The starting design was a 91-residue minibinder set against a molybdenum cofactor guanylyltransferase from Butyrivibrio. All structures and outcomes described here were predicted by computer, and none was measured.

Target: MKFSGIVLAGGKSSRMKTDKAGLLLNGKTLLEIQVEKLTTLGCDDVIVSGKVLPADNILISSDSQQPVDADQTATIHPVSDIIPDLGPMGGLYSCFPECNHSCAIVMSVDVPLLSKETLQQLLNAHFDKNPDATILSYCGRPEPLIGVYNTAHSALCKELIDNKKLAIRALLERLDCQYYDFHGDPNELQNCNSPEDYAQIKHVLSLDANIQITG

Starting design: MRRRRLKVKNLLFINRLLSKLDRDAQIEFAEFYLSNGGDLLAGGPGAYLPFGVTEEERAEYAAMSDANRAQVRAVMRRILRRLLAEARAAQ

Structure prediction before any mutation:
Amino acid sequence: MKFSGIVLAGGKSSRMKTDKAGLLLNGKTLLEIQVEKLTTLGCDDVIVSGKVLPADNILISSDSQQPVDADQTATIHPVSDIIPDLGPMGGLYSCFPECNHSCAIVMSVDVPLLSKETLQQLLNAHFDKNPDATILSYCGRPEPLIGVYNTAHSALCKELIDNKKLAIRALLERLDCQYYDFHGDPNELQNCNSPEDYAQIKHVLSLDANIQITG
Amino acid sequence: MRRRRLKVKNLLFINRLLSKLDRDAQIEFAEFYLSNGGDLLAGGPGAYLPFGVTEEERAEYAAMSDANRAQVRAVMRRILRRLLAEARAAQ
Repeated sequence: MKFSGIVLAGGKSSRMKTDKAGLLLNGKTLLEIQVEKLTTLGCDDVIVSGKVLPADNILISSDSQQPVDADQTATIHPVSDIIPDLGPMGGLYSCFPECNHSCAIVMSVDVPLLSKETLQQLLNAHFDKNPDATILSYCGRPEPLIGVYNTAHSALCKELIDNKKLAIRALLERLDCQYYDFHGDPNELQNCNSPEDYAQIKHVLSLDANIQITG
Repeated sequence: MRRRRLKVKNLLFINRLLSKLDRDAQIEFAEFYLSNGGDLLAGGPGAYLPFGVTEEERAEYAAMSDANRAQVRAVMRRILRRLLAEARAAQ
């Protein structure tokens, strides 16, 4: 089954403020880590919300008529928000029309330890029940920016924006949502929003990189 | 009309190189890159070390196919020209 991937890279990081895009975990940026999960799962269509490169709008003019996947690699399309400064709702509004497929994994760069296996479970649950969205839930709390969304909701995003309802919960209240209860390793949900978070994530990765029998 | 899309590995490579630099360093990189042939290989080994481009990253680029290097050059030139234009407009 085919799906797009939306990576939210423009999220607020008030405690880390700068340099988040340049942070490296095992030699990779947070964006690389998240995009590689998607391509490993078989995603051929990646959309990035937020500033990926130092200038606005990447419009690539190709002299070649070759198909996008001529060398059998996934493609990526950075998307600037149509209406700036609207948080994740603005990102989804701008990204949904750019998706090639009828559903998309949505995740932020802020959860670099989120596993491919958890994403696959969300996809399986989404395709099994065919809801409007399948959203990760942990200890009874939804994680709206870890889920699978059908991509036909840009008009609803616009309506909510026009009515100043910018919280993603407002979108979820209008959708037929399946909440997928997460029972995996809580470290997968560790956010990378402060220098302390970054240090903790590096510590977790050092334990996983050693041949250490802890699970 | 659908925009043409970038290959994942090419955009991620560019993102990694430029995201390590603050704004002033990105402007300096742009000036050097565009005046020095618009290609990471044009300056020889070590030419981009002052901008944090490691020998491993240079080798990664050199090992790309001709088509991938062409896309990287085209995107780099376009983005860095735009960065310089934006920087001048802000003065």

The binder's opening loop ran along the target strand carrying T75, I76 and H77. Helix 1 rested V8, L11 and L12 on a mostly hydrophobic target surface including L31, V35, V52 and I76, while helix 4 lay against the target loop from L53 to I60. Each round mutated the baseline, the best binder up to that point.

## Round 1: R23Q and E86F

Binder R23 grazed target P54, and binder E86 sat near the like-charged target D56. With R23Q and E86F, computed binding went down sharply. No reliable pose emerged, and the old contacts did not explain why removing an apparent repulsion should accompany such a loss.

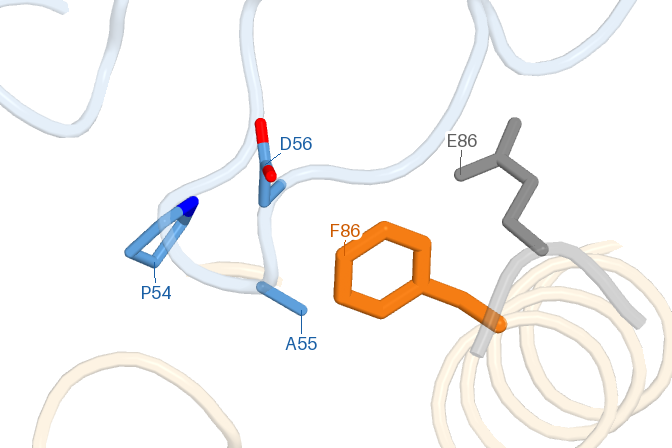
E86F beside target P54, A55 and D56, with the old side chain gray, the new one orange and target residues blue. These views use one predicted model apiece and draw its polar contacts as dashes; some don't hold up in repeat predictions, and the text doesn't count them.

## Round 2: I14Q and L83V

I14Q and L83V replaced side chains resting on target L53 and P54, respectively. Predicted binding was far weaker, and the binder could not be placed with confidence. A polar glutamine and a shorter valine may have covered this nonpolar stretch poorly.

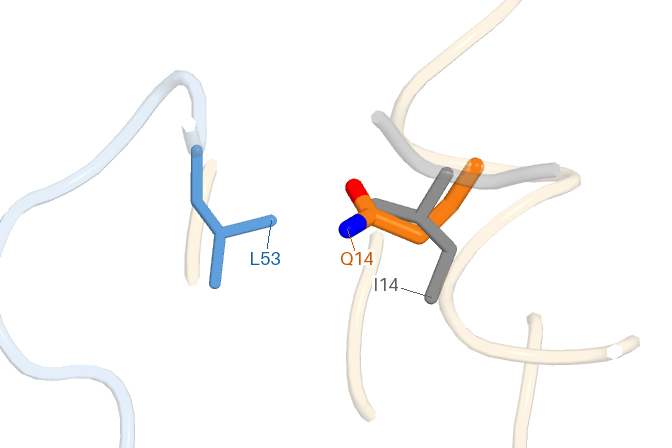
I14Q beside target L53.

## Round 3: L83G and E86Y

L83G removed the side chain touching target P54, and E86Y replaced the acid near target D56. The pair was predicted to be very damaging and gave no trustworthy pose. Glycine offers little packing and tends to loosen helices, though the tyrosine may also have contributed.

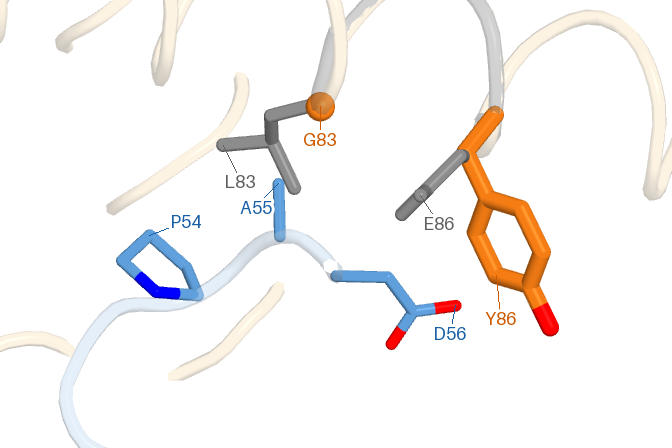
L83G and E86Y overlaid on the earlier pose, with target P54, A55 and D56.

## Round 4: R5Q and E86Q

Binder R5 formed a salt bridge with target D45, lay against target T75 and H77, and hydrogen-bonded to the backbone of target E98. R5Q came with E86Q, near target D56. Computed binding fell steeply, leaving the pose uncertain. Glutamine cannot form a salt bridge, a plausible but unisolated cause.

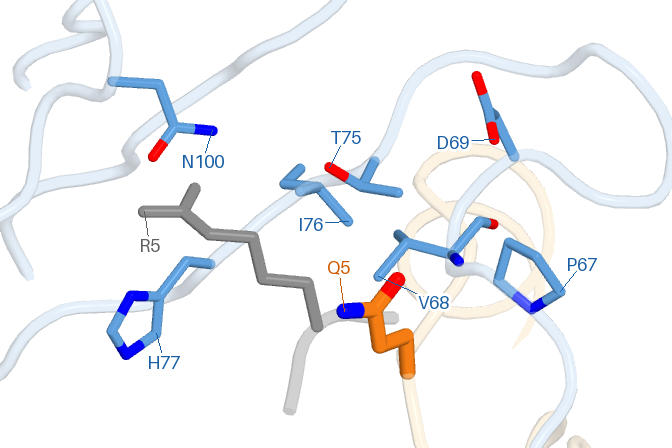
R5Q overlaid on the earlier pose, with target residues including T75, H77 and N100.

## Round 5: L12M and R16W

L12M altered the leucine against target L31, E32 and V35, while R16W replaced an arginine that touched target T29 and paired with target E32. Predicted binding was much weaker, with no dependable pose. Tryptophan gave up the charge pairing, and flexible methionine may have fitted less snugly.

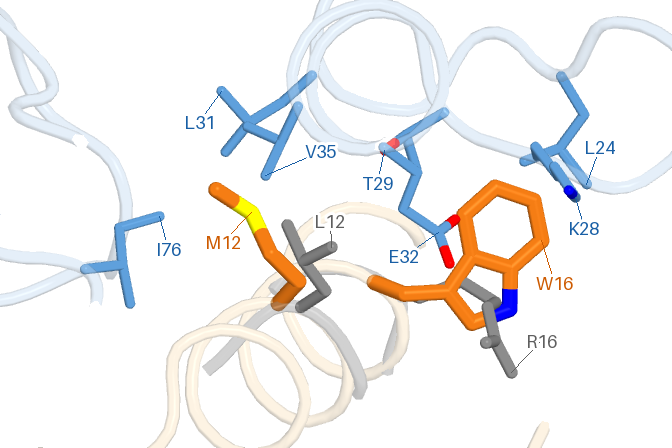
L12M and R16W overlaid on the earlier pose, with target residues including T29, L31, E32 and V35.

## Round 6: R4Y and E86Y

R4Y replaced an arginine hydrogen-bonded to the backbone of target S64, and E86Y again changed the neighbor of target D56. The combination was predicted to be severely damaging, and no convincing pose remained. Every variant lacking E86 had fared badly, but each carried a second mutation, so its role stayed unresolved.

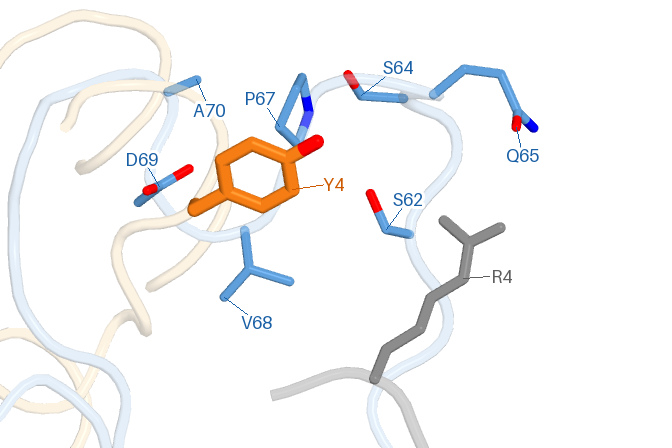
R4Y overlaid on the earlier pose, with target residues including S62, S64 and Q65.

## Round 7: L6I and N15H

Binder L6 shared a backbone hydrogen bond with target I76, and binder N15 hydrogen-bonded to target T29 and the backbone of target V52. With L6I and N15H, computed binding went up, and both entered the baseline.

Those bonds survived, although binder R4 lost its bond to target S64. I6 added contact with target I60, and H15 packed against target T29, L31 and V52. Histidine probably suited this mixed site by combining polar atoms with a flat ring, though neither mutation was tested alone.

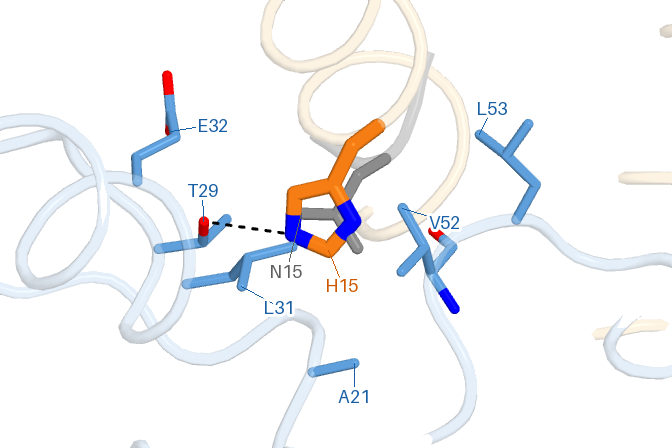
N15H among target A21, T29, L31, E32, V52 and L53.

## Round 8: K7N and R78P

K7N changed a lysine resting on target T73, and R78P an arginine that had no persistent target contact in this baseline. Together they were predicted to be advantageous and were carried forward. N7 only brushed target Q72, A74 and I76, and the proline made no steady contact, so the contacts left the gain unexplained.

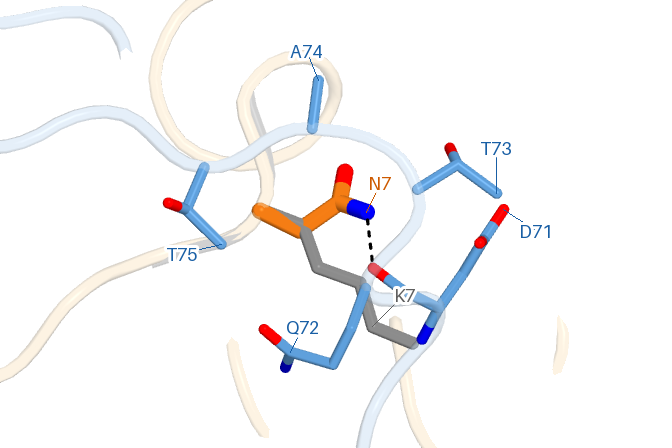
K7N beside the target stretch from D71 to T75.

## Round 9: R3F and N7V

Binder R3 lay against target H77 and E98, while binder N7 lightly touched target Q72, A74 and I76. R3F and N7V were predicted to be tolerated, without a gain, and the baseline stood. F3 met target P78 instead, and V7 remained peripheral, suggesting that one modest contact had replaced another.

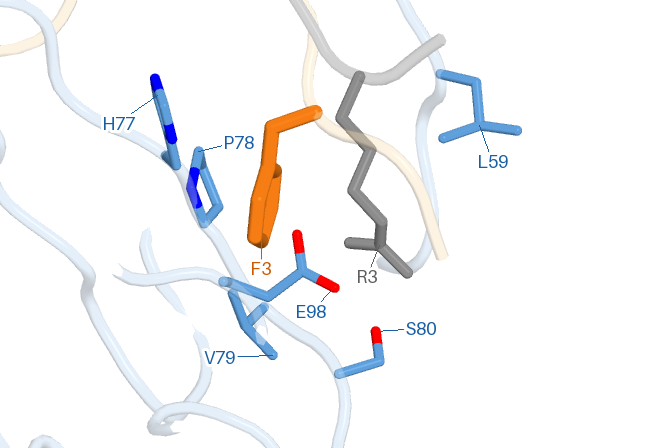
R3F with target residues including H77, P78 and E98.

## Round 10: L11F

L11F enlarged a side chain nestled among target V52, L53, I76 and P78. Predicted binding was stronger, and F11 joined the baseline. The ring kept all four partners and probably filled this hydrophobic hollow more completely. Nearby, binder H15 gained contact with target L53 as binder I14 lost it, and binder I79 reached target I58.

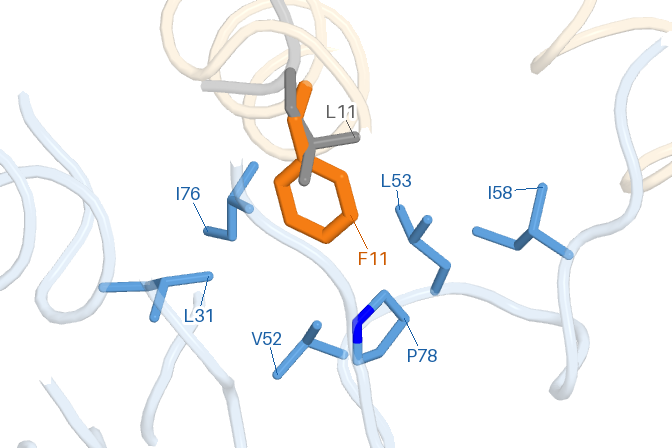
L11F among target L31, V52, L53, I58, I76 and P78.

## Round 11: V8A and Q71E

Binder V8 touched target V35, T39 and A74 through I76, with a backbone bond to target A74; binder Q71 had no steady partner. V8A and Q71E left computed binding essentially unchanged and were not kept. Alanine lost target V35 and T39 but preserved the rest, and E71 found no lasting contact. Valine's extra bulk seemed dispensable.

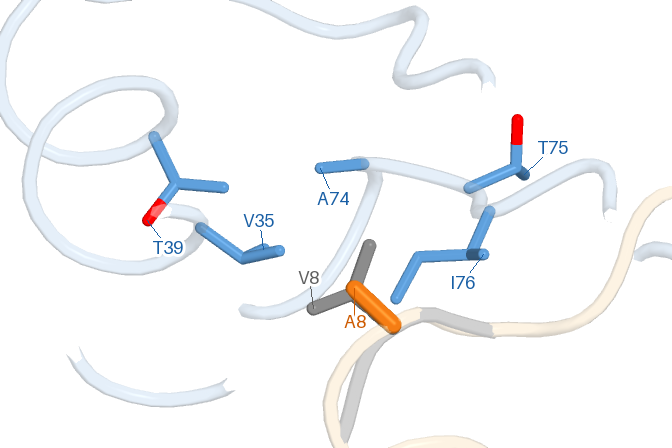
V8A beside target V35, T39, A74, T75 and I76.

## Round 12: I6L and A74G

I6L restored leucine at the position backbone-bonded to target I76, and A74G trimmed a binder alanine that grazed target I60 and S64. Predicted binding stayed about level, so the baseline remained. L6 kept the bond, and G74 made a backbone hydrogen bond to target S61. Position 6 apparently contributed mainly through its backbone.

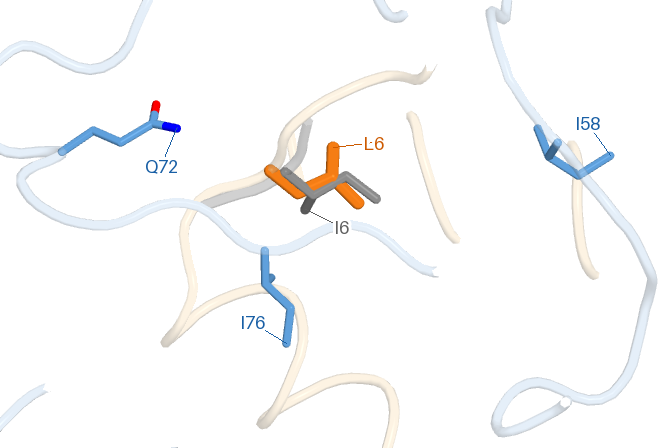
I6L with target I58, Q72 and I76.

## Round 13: R4L and V8A

Binder R4 now leaned on target I60, and binder V8 still touched target V35, T39 and A74 through I76. Computed binding went up with R4L and V8A, and both were adopted.

L4 packed against target I60 and P78 and formed a backbone bond with target I58, while binder R2 gained one with target I60. A8 behaved as in round 11. Leucine may have settled the loop into strand-like pairing. The earlier neutral result with V8A pointed toward R4L, without isolating it.

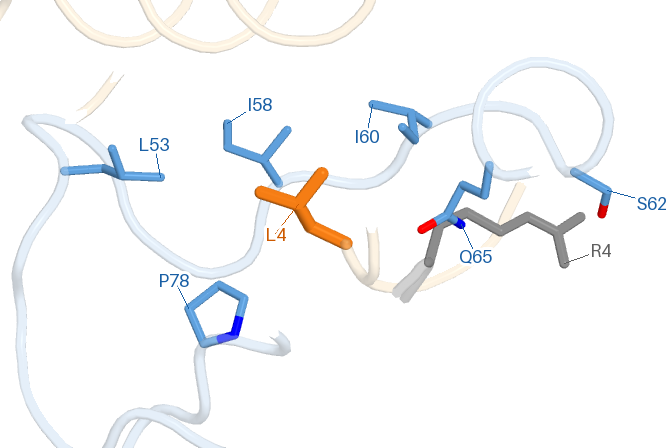
R4L with target residues including I58, I60 and P78.

## Round 14: F11L and L12Y

F11L shrank the side chain among target V52, L53, I76 and P78, while L12Y enlarged the one against target L31, E32, V35 and I76. Predicted binding was far weaker, and no credible pose was found. Earlier baselines had accommodated L11, so crowding by tyrosine may have compounded the loss of the ring.

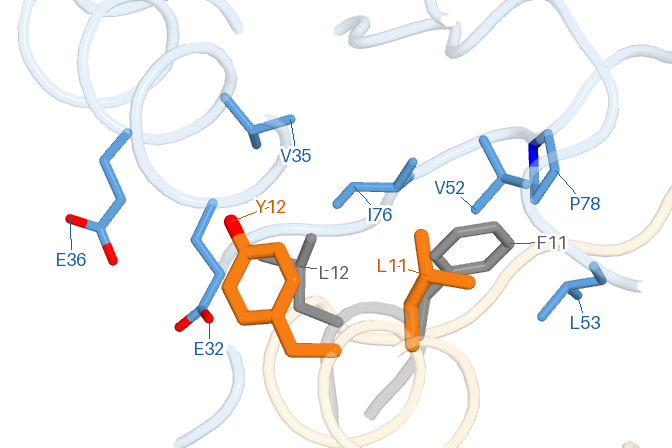
F11L and L12Y with target residues including E32, V35, V52, L53 and I76.

## Round 15: H15I and P78Y

H15I replaced the histidine touching target A21, T29, L31 and V52, and P78Y the binder proline against target I58. Computed binding went down a long way, and the baseline was retained.

I15 touched only target V52 and L53. Y78 spread across target I58, L59 and I60, bonding to the L59 backbone, but binder R2 lost its backbone bond to target I60. Isoleucine may have suited the partly polar site poorly, or tyrosine may have displaced the opening loop.

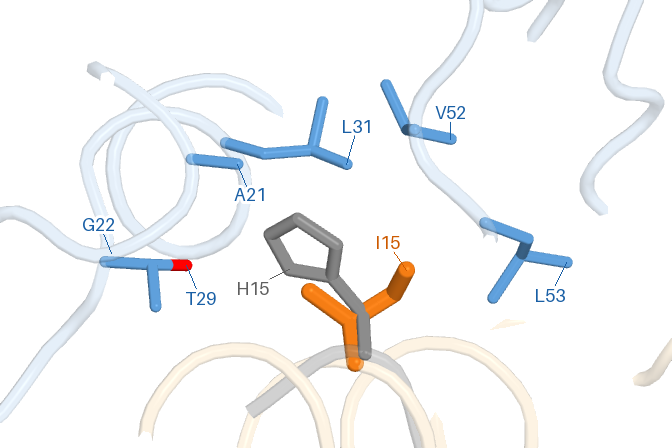
H15I among target A21, G22, T29, L31, V52 and L53.

## What the predictions favored

The best design came from round 13 and carried R4L, L6I, K7N, V8A, L11F, N15H and R78P. Its predicted binding was far stronger than the start's, with a confidently modelled interface.

Final design: MRRLRINAKNFLFIHRLLSKLDRDAQIEFAEFYLSNGGDLLAGGPGAYLPFGVTEEERAEYAAMSDANRAQVRAVMRPILRRLLAEARAAQ

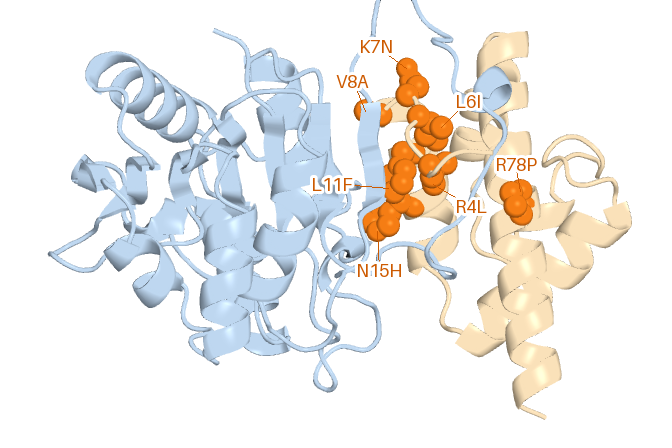
The final complex, with the target pale blue, the binder pale orange and side chains that differ from the start as orange spheres.

The predictions favored a binder whose backbone at positions 2, 4, 6 and 8 paired with target I60, I58, I76 and A74, with leucine at position 4 and only a small side chain needed at 8. The clearest preference was phenylalanine at 11, in the hollow formed by target V52, L53, I76 and P78.

Evidence elsewhere came from paired mutations and retained contacts. It favored leucine at binder position 12, histidine at 15 beside target T29 and L31, arginines at 5 and 16 facing target D45 and E32, and binder I79 and L83 covering target P54. It argued against neutralizing those arginines, shrinking L83 or placing tyrosine at 12 or 78, and gave no support for replacing binder E86 merely because an acid lay nearby.